The target is an Arm DNA-binding domain-containing protein from Pseudomonadota: MSLTDTALKALKPKDASYIVSDDRGLYIEVLPSGSIVWRYRYRLDGKREKLTLGKYPALTLKNARLKRDEAAHLVALGQSPAQKKQQEKVAGAEDATVADVQTRGDTWYE

The starting antibody Fv, with heavy (HC) and light (LC) chains each numbered sequentially: VH: EVQLQQSGAELVKPGASVKLSCTASGFTITNLYMHWVKQRPEKGLEWIGRINPADGNTKYDPKFQDKATITADTSSNTAYLQLSSLTSEDTAVYYCAGSFLLTMNYWGQGTTLTVSS VL: DIQMTQSPASLSASVGETVTITCRASGNIRGFVAWYQQKQGKSPQLLVYNAKNLFDGVPSRFSGSGSGTQYSLKINSLQPEDFGSYYCQHVSWNSYTFGGGTKLEIK

Predicted structure:
């Protein structure tokens, strides 16, 4: 079930963080602090990766979906949305990369 | 809502330099790529370059490499475009724009720069 | 290094007509295309990204298509508020090249 603006406005923090999925690898994580973080999980070269997109409500649902779609386009062409930033930086300077790679037991294909 | 507010119109003489500013509100610029775009009257859009304010990494269109310098100040949430050795060809409206990854979906209101003797 | 050749440079059409604006890239750009609308005296606004994805809130009469080197923006059932200029743009990590623009005038 895809997220809606109404559903996002109704979210409440709990004692532990939890996630709510949108579509095509996009989800939010609600932290106990009340912070709401957009994330995108995908598979590239057999490895699962996770990209932090931003925080709700500054990053709106429509803009999170746009960022997810552009990241997914890069992934479909075999390019990392995080490693592309790193590759540009390495060509010109040092490695302050923010490639946020996470390995989990579950997969976003499921 | 995120807004990009640009500095006011500038009238400068040839040979001088100018520094234009673009301040974000409602969003921290370290989460955006900040772009600058030139538009001469009744002309098309030209991409000048971008900065990632989180790490200072820049990229420029080659035709602006020796003309433009893009910087950012994260403490003031502001990106800057400095143009040097101004000529009449630099007379244009300059837009700042923000992208989350690739496409520019936030735009400032534009700053008119006039280079005149 | 990618050049974007946009056509036509100007276009006159009546309300209710369907128009198509095209961009040709000098090399295969694999769908890394955005389309923008700029109304007179205003900043550009995003219409389409990834060649075919309509940005949320943009009327469904707009659509993007194409692949390889050929890309199009189509406006079905033209409305008075569609008057203005339109730009394609190649958008990738290494290239941010605008097409020359199309000025759309409502006849």
């Amino acid at each position: 079930m895809s997220l809606t603006d109404t559903a996002l406005k109704a979210l409440k923090p709990k004692d532990a963080s939890y996630i709510v999925s949108d579509d095509r690898g996009l989800y939010i994580e609600v932290l106990p602090s009340g912070s709401i973080v957009w994330r995108y999980r995908y598979r590239l070269d057999g490895k699962r990766e996770k990209l932090t997109l931003g925080k709700y409500p500054a990053l709106t649902l429509k803009n999170a979906r746009l960022k997810r779609d552009e990241a997914a386009h890069l992934v479909a062409l075999g390019q990392s949305p995080a490693q592309k930033k790193q590759q540009e930086k390495v060509a010109g300077a040092e490695d302050a990369t923010v490639a946020d790679v996470q390995t989990r037991g579950d997969t976003w294909y499921e | 809502e995120v807004q990009l507010q640009q500095s006011g119109a500038e009238l400068v003489k040839p040979g001088a330099s100018v520094k234009l500013s673009c301040t974000a509100s409602g969003f921290t610029i370290t989460n955006l790529y900040m772009h600058w775009v030139k538009q001469r009257p009744e002309k098309g859009l030209e991409w000048i370059g971008r900065i990632n304010p989180a790490d200072g990494n820049t990229k420029y269109d080659p035709k602006f490499q020796d003309k433009a310098t893009i910087t950012a100040d994260t403490s003031s949430n502001t990106a800057y475009l400095q143009l040097s050795s101004l000529t009449s060809e630099d007379t244009a409206v300059y837009y700042c724009a923000g992208s989350f990854l690739l496409t520019m979906n936030y735009w400032g209101q534009g700053t008119t720069l006039t280079v005149s003797s | 290094d990618i050049q974007m050749t946009q056509s036509p440079a100007s276009l006159s059409a009546s309300v209710g007509e369907t128009v198509t604006i095209t961009c040709r890239a000098s090399g295969n750009i694999r769908g890394f295309v955005a389309w923008y609308q700029q109304k007179q005296g205003k900043s550009p606004q995003l219409l389409v990204y990834n060649a075919k994805n309509l940005f949320d809130g943009v009327p469904s009469r707009f659509s993007g298509s194409g692949s390889g080197t050929q890309y199009s923006l189509k406006i079905n059932s033209l409305q008075p508020e569609d008057f203005g200029s339109y730009y394609c743009q190649h958008v990738s990590w290494n290239s941010y090249t605008f097409g020359g623009g199309t000025k759309l005038e409502i006849k």

All structures and outcomes here are a model's predictions, plausible but not measured.

HC Arg50 has no steady contact, LC Arg30 touches target His73 and Leu77, and LC Tyr49 touches target Leu66 and Asp69. What does HC p.Arg50Asn + LC p.Arg30Asp + LC p.Tyr49Asn do?

Result: Predicted affinity decreases sharply, so the starting design remains the template, the best so far. With no reliable pose, contacts cannot explain the loss.

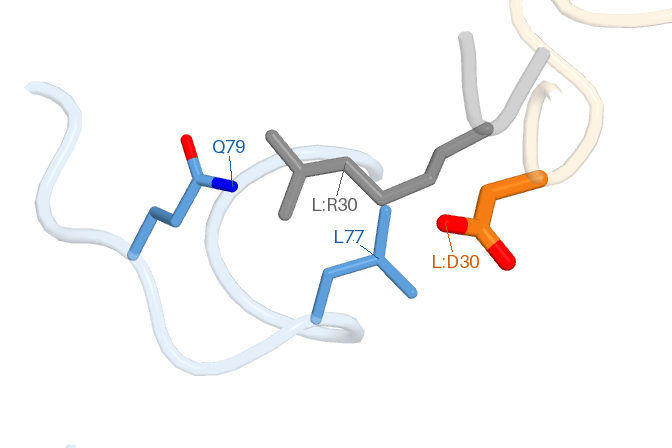
LC p.Arg30Asp (old side chain gray, new orange) beside target Leu77 and Gln79 (blue). These views use one predicted model apiece and draw its polar contacts as dashes; some don't hold up in repeat predictions, and the text doesn't count them.

HC Asp55 lacks a steady partner, HC Phe100 rests against target Leu59, Asn63 and Lys67, and HC Asn105 hydrogen-bonds to target Asn63. How does HC p.Asp55Ile + HC p.Phe100Leu + HC p.Asn105Ile fare?

Result: The mutant is predicted to bind more tightly and becomes the template. In a shifted pose, HC Leu100 retains the contacts, HC Ile105 only grazes the target, and HC Ile55 meets target Glu88 and Lys89. HC Tyr33 and Asn52 gain hydrogen bonds to that glutamate, whose approach may be easier without the aspartate's negative charge.

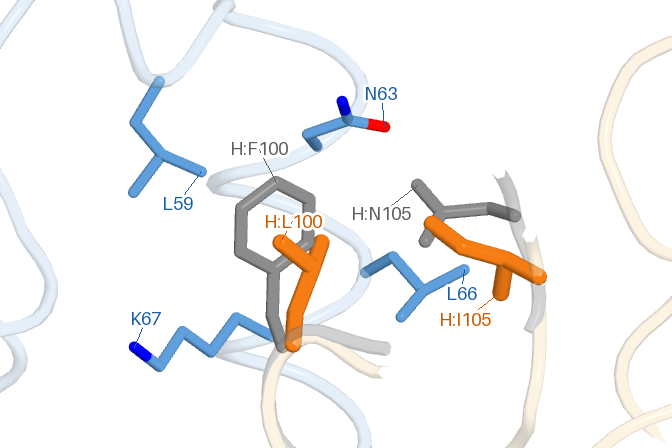
HC p.Phe100Leu + HC p.Asn105Ile beside target Leu59, Asn63, Leu66 and Lys67.

HC Thr28 and Asn31 have no steady contacts, while HC Ile105 grazes target Asn63 and Leu66. What follows from HC p.Thr28Pro + HC p.Asn31Ile + HC p.Ile105Tyr?

Result: Predicted affinity increases, and all three mutations are kept. HC Pro28 and Ile31 take over from HC Phe27 against target Ala58. HC Tyr105 lies against target Leu66 and Glu70, hydrogen-bonding to the latter. Better coverage of nonpolar surface probably helps.

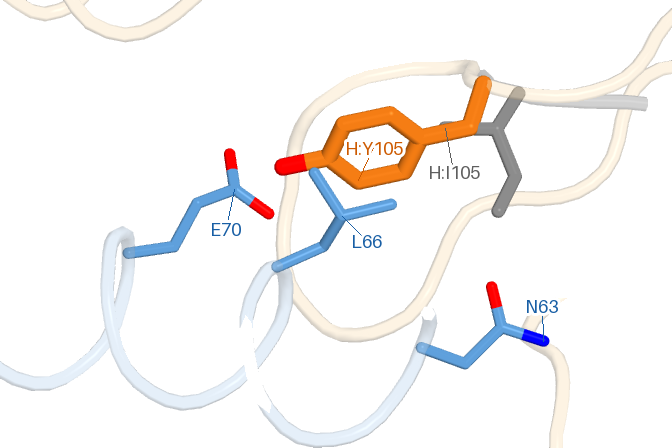
HC p.Ile105Tyr beside target Asn63, Leu66 and Glu70.

HC Leu102 bonds through its backbone to target Glu70, LC Phe32 touches target His73, Leu74 and Leu77, and LC Phe55 touches target Lys62 and Leu66. What about HC p.Leu102Tyr + LC p.Phe32Leu + LC p.Phe55Tyr?

Result: Superior by the score, this mutant becomes the template. HC Tyr102 adds a hydrogen bond to the backbone of target Glu70 and covers target Leu74, which the smaller LC Leu32 vacates. LC Tyr55 hydrogen-bonds to target Lys62, and HC Arg50 forms a salt bridge with target Glu88. The tyrosines plausibly help by combining packing with polar bonds.

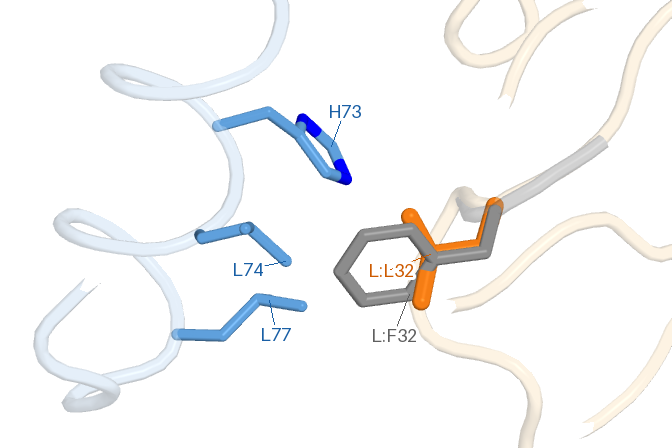
LC p.Phe32Leu beside target His73, Leu74 and Leu77.

HC Ile55 touches target Glu88, HC Leu100 target Asn63, Leu66 and Lys67, and LC Tyr49 target Leu66 and Asp69. How does HC p.Ile55Arg + HC p.Leu100Asp + LC p.Tyr49Lys compare?

Result: It is expected to be a much weaker binder, and the template stands. No dependable pose emerges, but placing two charges beside nonpolar target Leu66 may be costly.

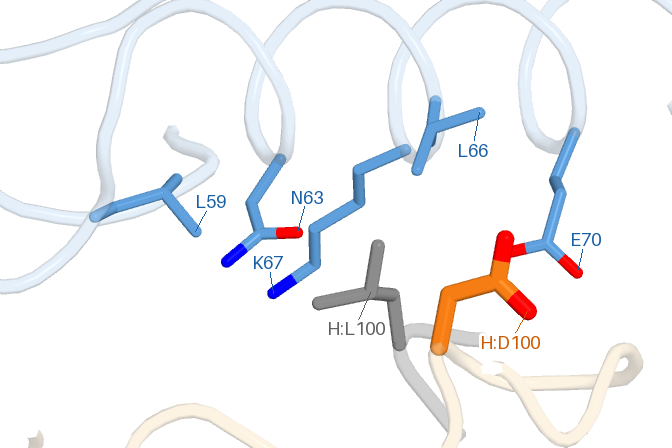
HC p.Leu100Asp, overlaid on the template's pose, beside target Asn63, Leu66 and Lys67.

HC Thr103 and Tyr105 hydrogen-bond to target Glu70, and LC Asn50 touches target His73. What happens with HC p.Thr103Arg + HC p.Tyr105Leu + LC p.Asn50Thr?

Result: Predicted affinity is far lower, and nothing is kept. The pose is uncertain; arginine, despite its complementary charge, may be too bulky here.

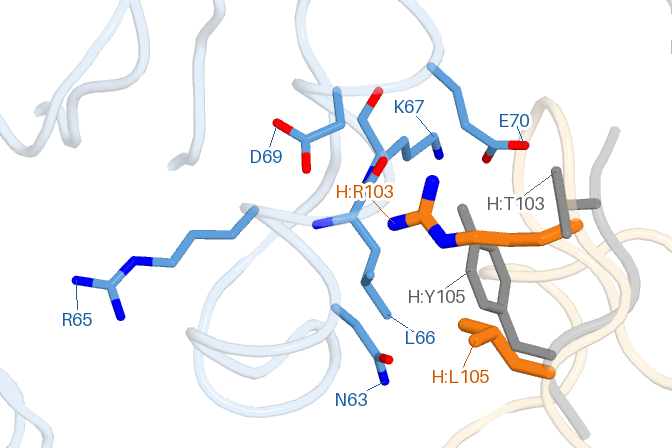
HC p.Thr103Arg + HC p.Tyr105Leu, overlaid on the template's pose, beside target Leu66, Asp69 and Glu70.

HC Leu101 touches target Lys67, Glu70 and Ala71, HC Tyr105 target Leu66 and Glu70, and HC Tyr106 target Asn63. What does HC p.Leu101Phe + HC p.Tyr105Asp + HC p.Tyr106Leu do?

Result: The mutant is predicted to bind much more weakly and is dropped. The pose moves, and HC Phe101 reaches target Leu51, but HC Asp105 keeps only target Leu66 and HC Leu106 disengages. An acid near target Glu70 is probably unfavorable.

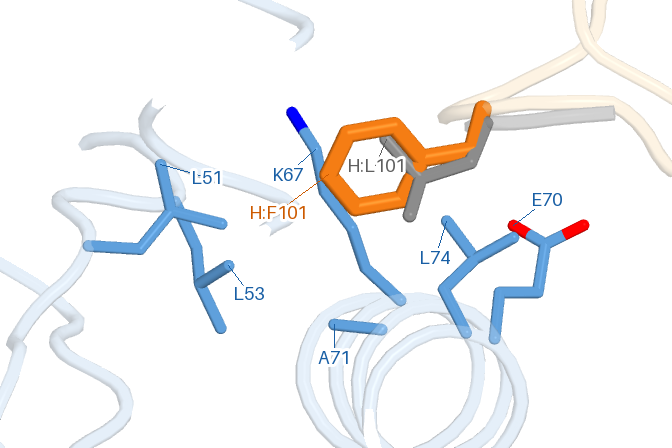
HC p.Leu101Phe beside target Leu51, Lys67, Glu70 and Ala71.

HC Pro28 touches target Ala58, while HC Asn57 and LC Tyr49 hydrogen-bond to target Glu88 and Asp69, respectively. What about HC p.Pro28Gly + HC p.Asn57His + LC p.Tyr49Gln?

Result: Predicted affinity is about the same, so the template stays. HC Gly28 loses contact and LC Gln49 merely brushes the target, while HC His57 lies against target Glu88, Ala91 and Gly92. Gains and losses may cancel.

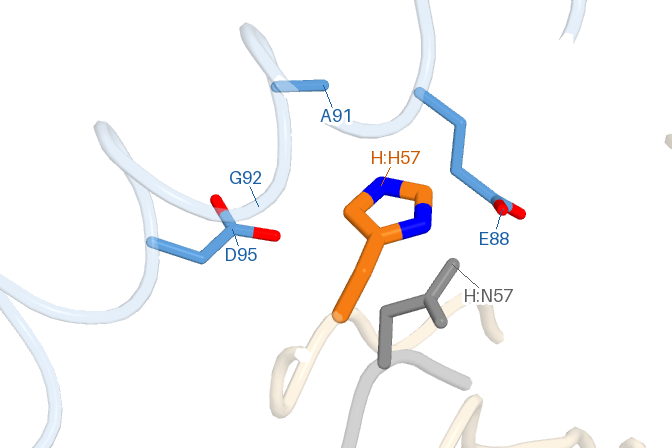
HC p.Asn57His beside target Glu88, Ala91 and Gly92.

HC Leu100, HC Tyr105 and LC Tyr55 all lean on target Leu66. How does HC p.Leu100Ser + HC p.Tyr105Phe + LC p.Tyr55Lys fare?

Result: It is far inferior by the score and is discarded. In an altered pose, HC Ser100 hydrogen-bonds to target Lys67 and Glu70, HC Phe105 retains only target Leu66, and LC Lys55 disengages. Lost packing and repulsion from target Lys62 may outweigh the new bonds.

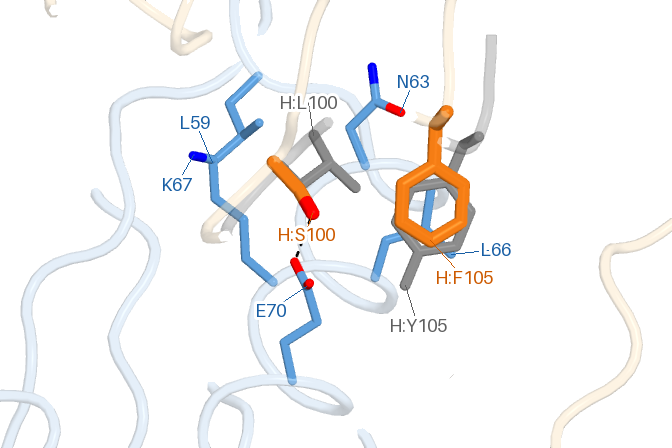
HC p.Leu100Ser + HC p.Tyr105Phe beside target Leu66, Lys67 and Glu70.

HC Tyr33 hydrogen-bonds to target Glu88, HC Tyr106 to target Asn63, and LC Trp93 touches target Leu74 and Lys84. What follows from HC p.Tyr33His + HC p.Tyr106Ile + LC p.Trp93Gln?

Result: Predicted affinity hardly changes, and the template remains. The pose shifts and HC Ile106 loses contact, but HC His33, LC Gln93 and LC Tyr55 hydrogen-bond to target Glu88, Lys84 and Asn63, respectively, perhaps compensating.

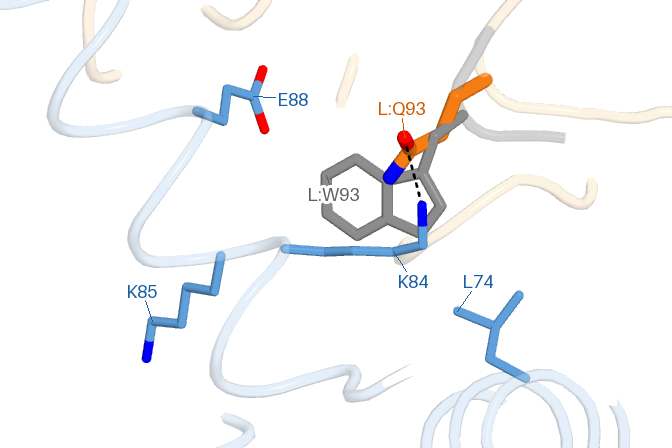
LC p.Trp93Gln beside target Leu74 and Lys84.

HC Ile31 covers target Ala58 and Leu59, HC Thr103 hydrogen-bonds to target Glu70, and LC Leu32 touches target His73 and Leu77. What happens with HC p.Ile31Ser + HC p.Thr103Val + LC p.Leu32Gln?

Result: Predicted affinity decreases, and the mutations are dropped. HC Ser31 disengages, LC Gln32 keeps only target Leu77, and HC Val103, lacking a hydroxyl, bonds only through its backbone. These losses probably add up.

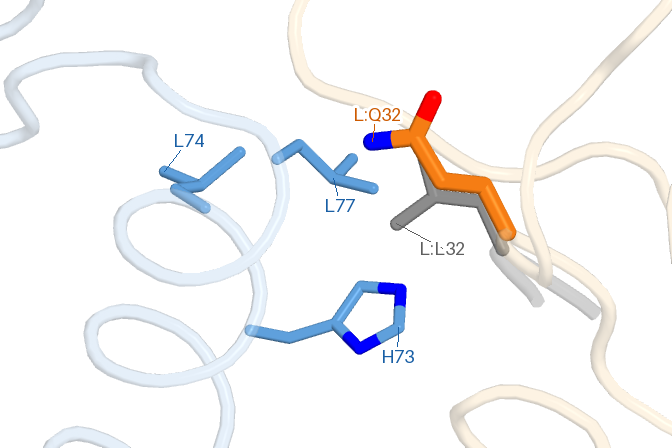
LC p.Leu32Gln beside target His73, Leu74 and Leu77.

HC Arg50 pairs with target Glu88, LC Gly31 grazes target His73, and LC Tyr49 touches target Leu66 and Asp69. How does HC p.Arg50Lys + LC p.Gly31Arg + LC p.Tyr49Asp compare?

Result: It is roughly equal by the score, leaving the template in place. HC Lys50 and LC Asp49 have no steady partners, and LC Arg31 still only grazes target His73. The contacts do not explain this tolerance.

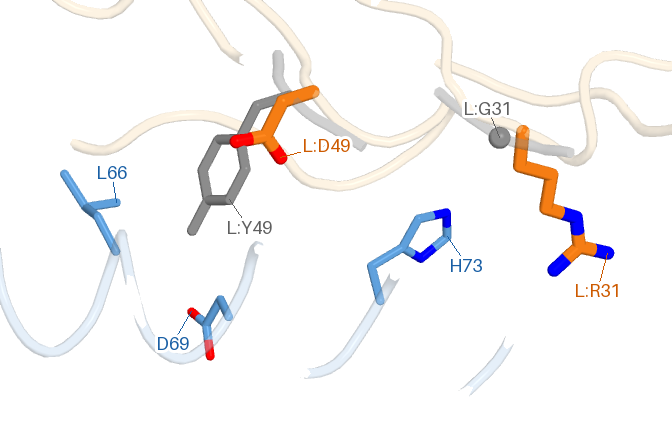
LC p.Tyr49Asp + LC p.Gly31Arg beside target Leu66, Asp69 and His73.

HC Leu100 and Leu101 both touch target Lys67, while LC Leu32 meets target His73 and Leu77. What does HC p.Leu100Phe + HC p.Leu101Phe + LC p.Leu32Phe do?

Result: This is expected to be a weaker binder and is not kept. The rings reach target Leu59, Leu53 and Leu74, respectively, but HC Tyr102 loses target Leu74 and its bond to the backbone of target Glu70. The extra bulk may displace it.

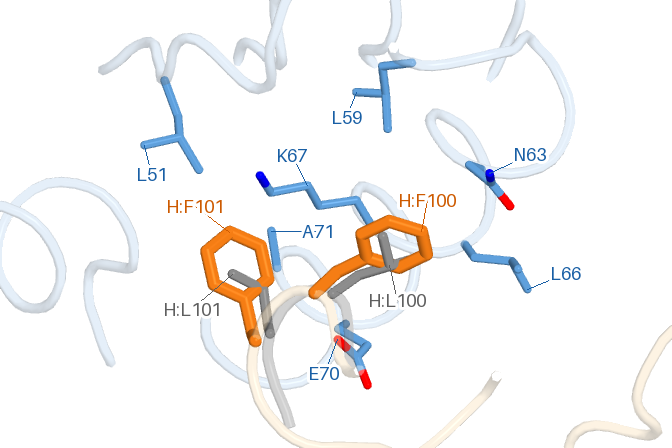
HC p.Leu100Phe + HC p.Leu101Phe beside target Leu59, Lys67 and Glu70.

HC Asn52 and Ile55 contact target Glu88, and LC Arg30 hydrogen-bonds to target His73 and Leu77. What about HC p.Asn52Leu + HC p.Ile55Leu + LC p.Arg30Ser?

Result: Predicted affinity is similar, and the template holds. Both leucines reach target Tyr109, possibly offsetting lost bonds to target Glu88. LC Ser30 preserves the bond to target His73, which comes from the binder's backbone.

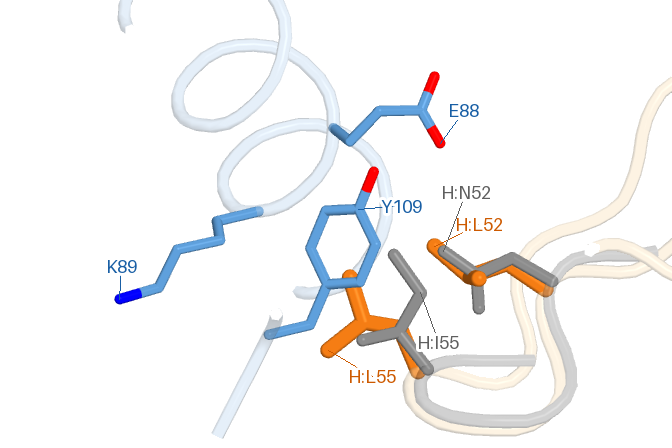
HC p.Asn52Leu + HC p.Ile55Leu beside target Glu88, Lys89 and Tyr109.

HC Asn57 touches target Glu88, HC Leu100 target Asn63, Leu66 and Lys67, and HC Tyr102 target Glu70 and Leu74. How does HC p.Asn57Gly + HC p.Leu100Met + HC p.Tyr102Asp fare?

Result: The mutant is predicted to bind more weakly and is set aside. HC Gly57 loses contact, while HC Met100 keeps the same partners. HC Asp102 gains a salt bridge to target Lys84 but leaves target Leu74 and sits near target Glu70, where repulsion is likely.

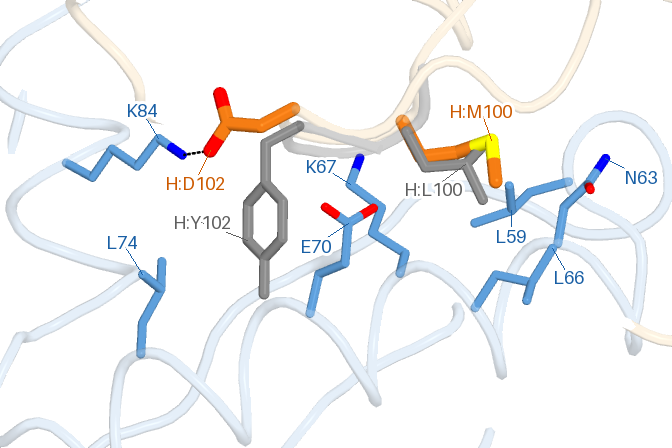
HC p.Leu100Met + HC p.Tyr102Asp beside target Leu66, Glu70, Leu74 and Lys84.

HC Ile31 covers target Ala58 and Leu59, HC Leu100 touches target Asn63, Leu66 and Lys67, and LC Gly31 grazes target His73. What follows from HC p.Ile31Leu + HC p.Leu100Phe + LC p.Gly31Leu?

Result: Predicted affinity is lower, so the template stays. HC Phe100 takes over target Leu59 from HC Leu31, and LC Leu31 meets target His73. However, the HC Tyr102 backbone loses its bond to target Glu70, suggesting that added bulk disturbs the loop.

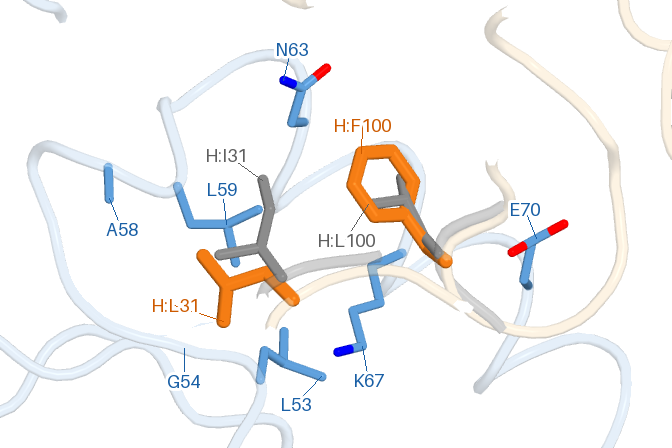
HC p.Ile31Leu + HC p.Leu100Phe beside target Ala58, Leu59, Asn63 and Lys67.

The best design carries HC p.Thr28Pro + p.Asn31Ile + p.Asp55Ile + p.Phe100Leu + p.Leu102Tyr + p.Asn105Tyr and LC p.Phe32Leu + p.Phe55Tyr, and its predicted affinity is far higher than the starting design's: VH: EVQLQQSGAELVKPGASVKLSCTASGFPITILYMHWVKQRPEKGLEWIGRINPAIGNTKYDPKFQDKATITADTSSNTAYLQLSSLTSEDTAVYYCAGSLLYTMYYWGQGTTLTVSS VL: DIQMTQSPASLSASVGETVTITCRASGNIRGLVAWYQQKQGKSPQLLVYNAKNLYDGVPSRFSGSGSGTQYSLKINSLQPEDFGSYYCQHVSWNSYTFGGGTKLEIK

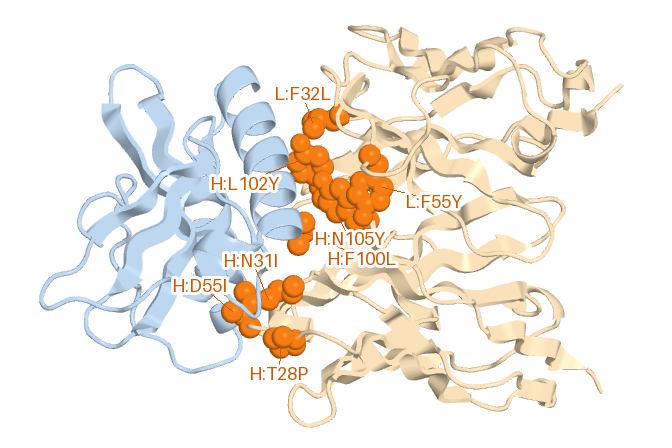
The final complex, with the target pale blue, the binder pale orange and side chains changed from the start as orange spheres.

The predictions favor a binder whose HC CDR3 lies along the target helix around Leu66 and Glu70. That means leucines at HC 100 and 101, tyrosines at HC 102 and 105, and a small hydroxyl-bearing threonine at HC 103, with the backbone of HC 101 to 103 bonding to target Glu70. On the flanks, they favor nonpolar HC Ile31 at target Ala58 and Leu59, LC Leu32 at target His73 and Leu77, and LC Tyr55 at target Lys62. Target Glu88 suits hydrogen-bond donors alongside a nonpolar HC 55, although the exact partners can vary.

They disfavor acids near target Glu70, charged or small polar residues at HC 100, and extra bulk at HC 100, 101 or 103. Because the mutations come in groups, each single-position preference remains an inference.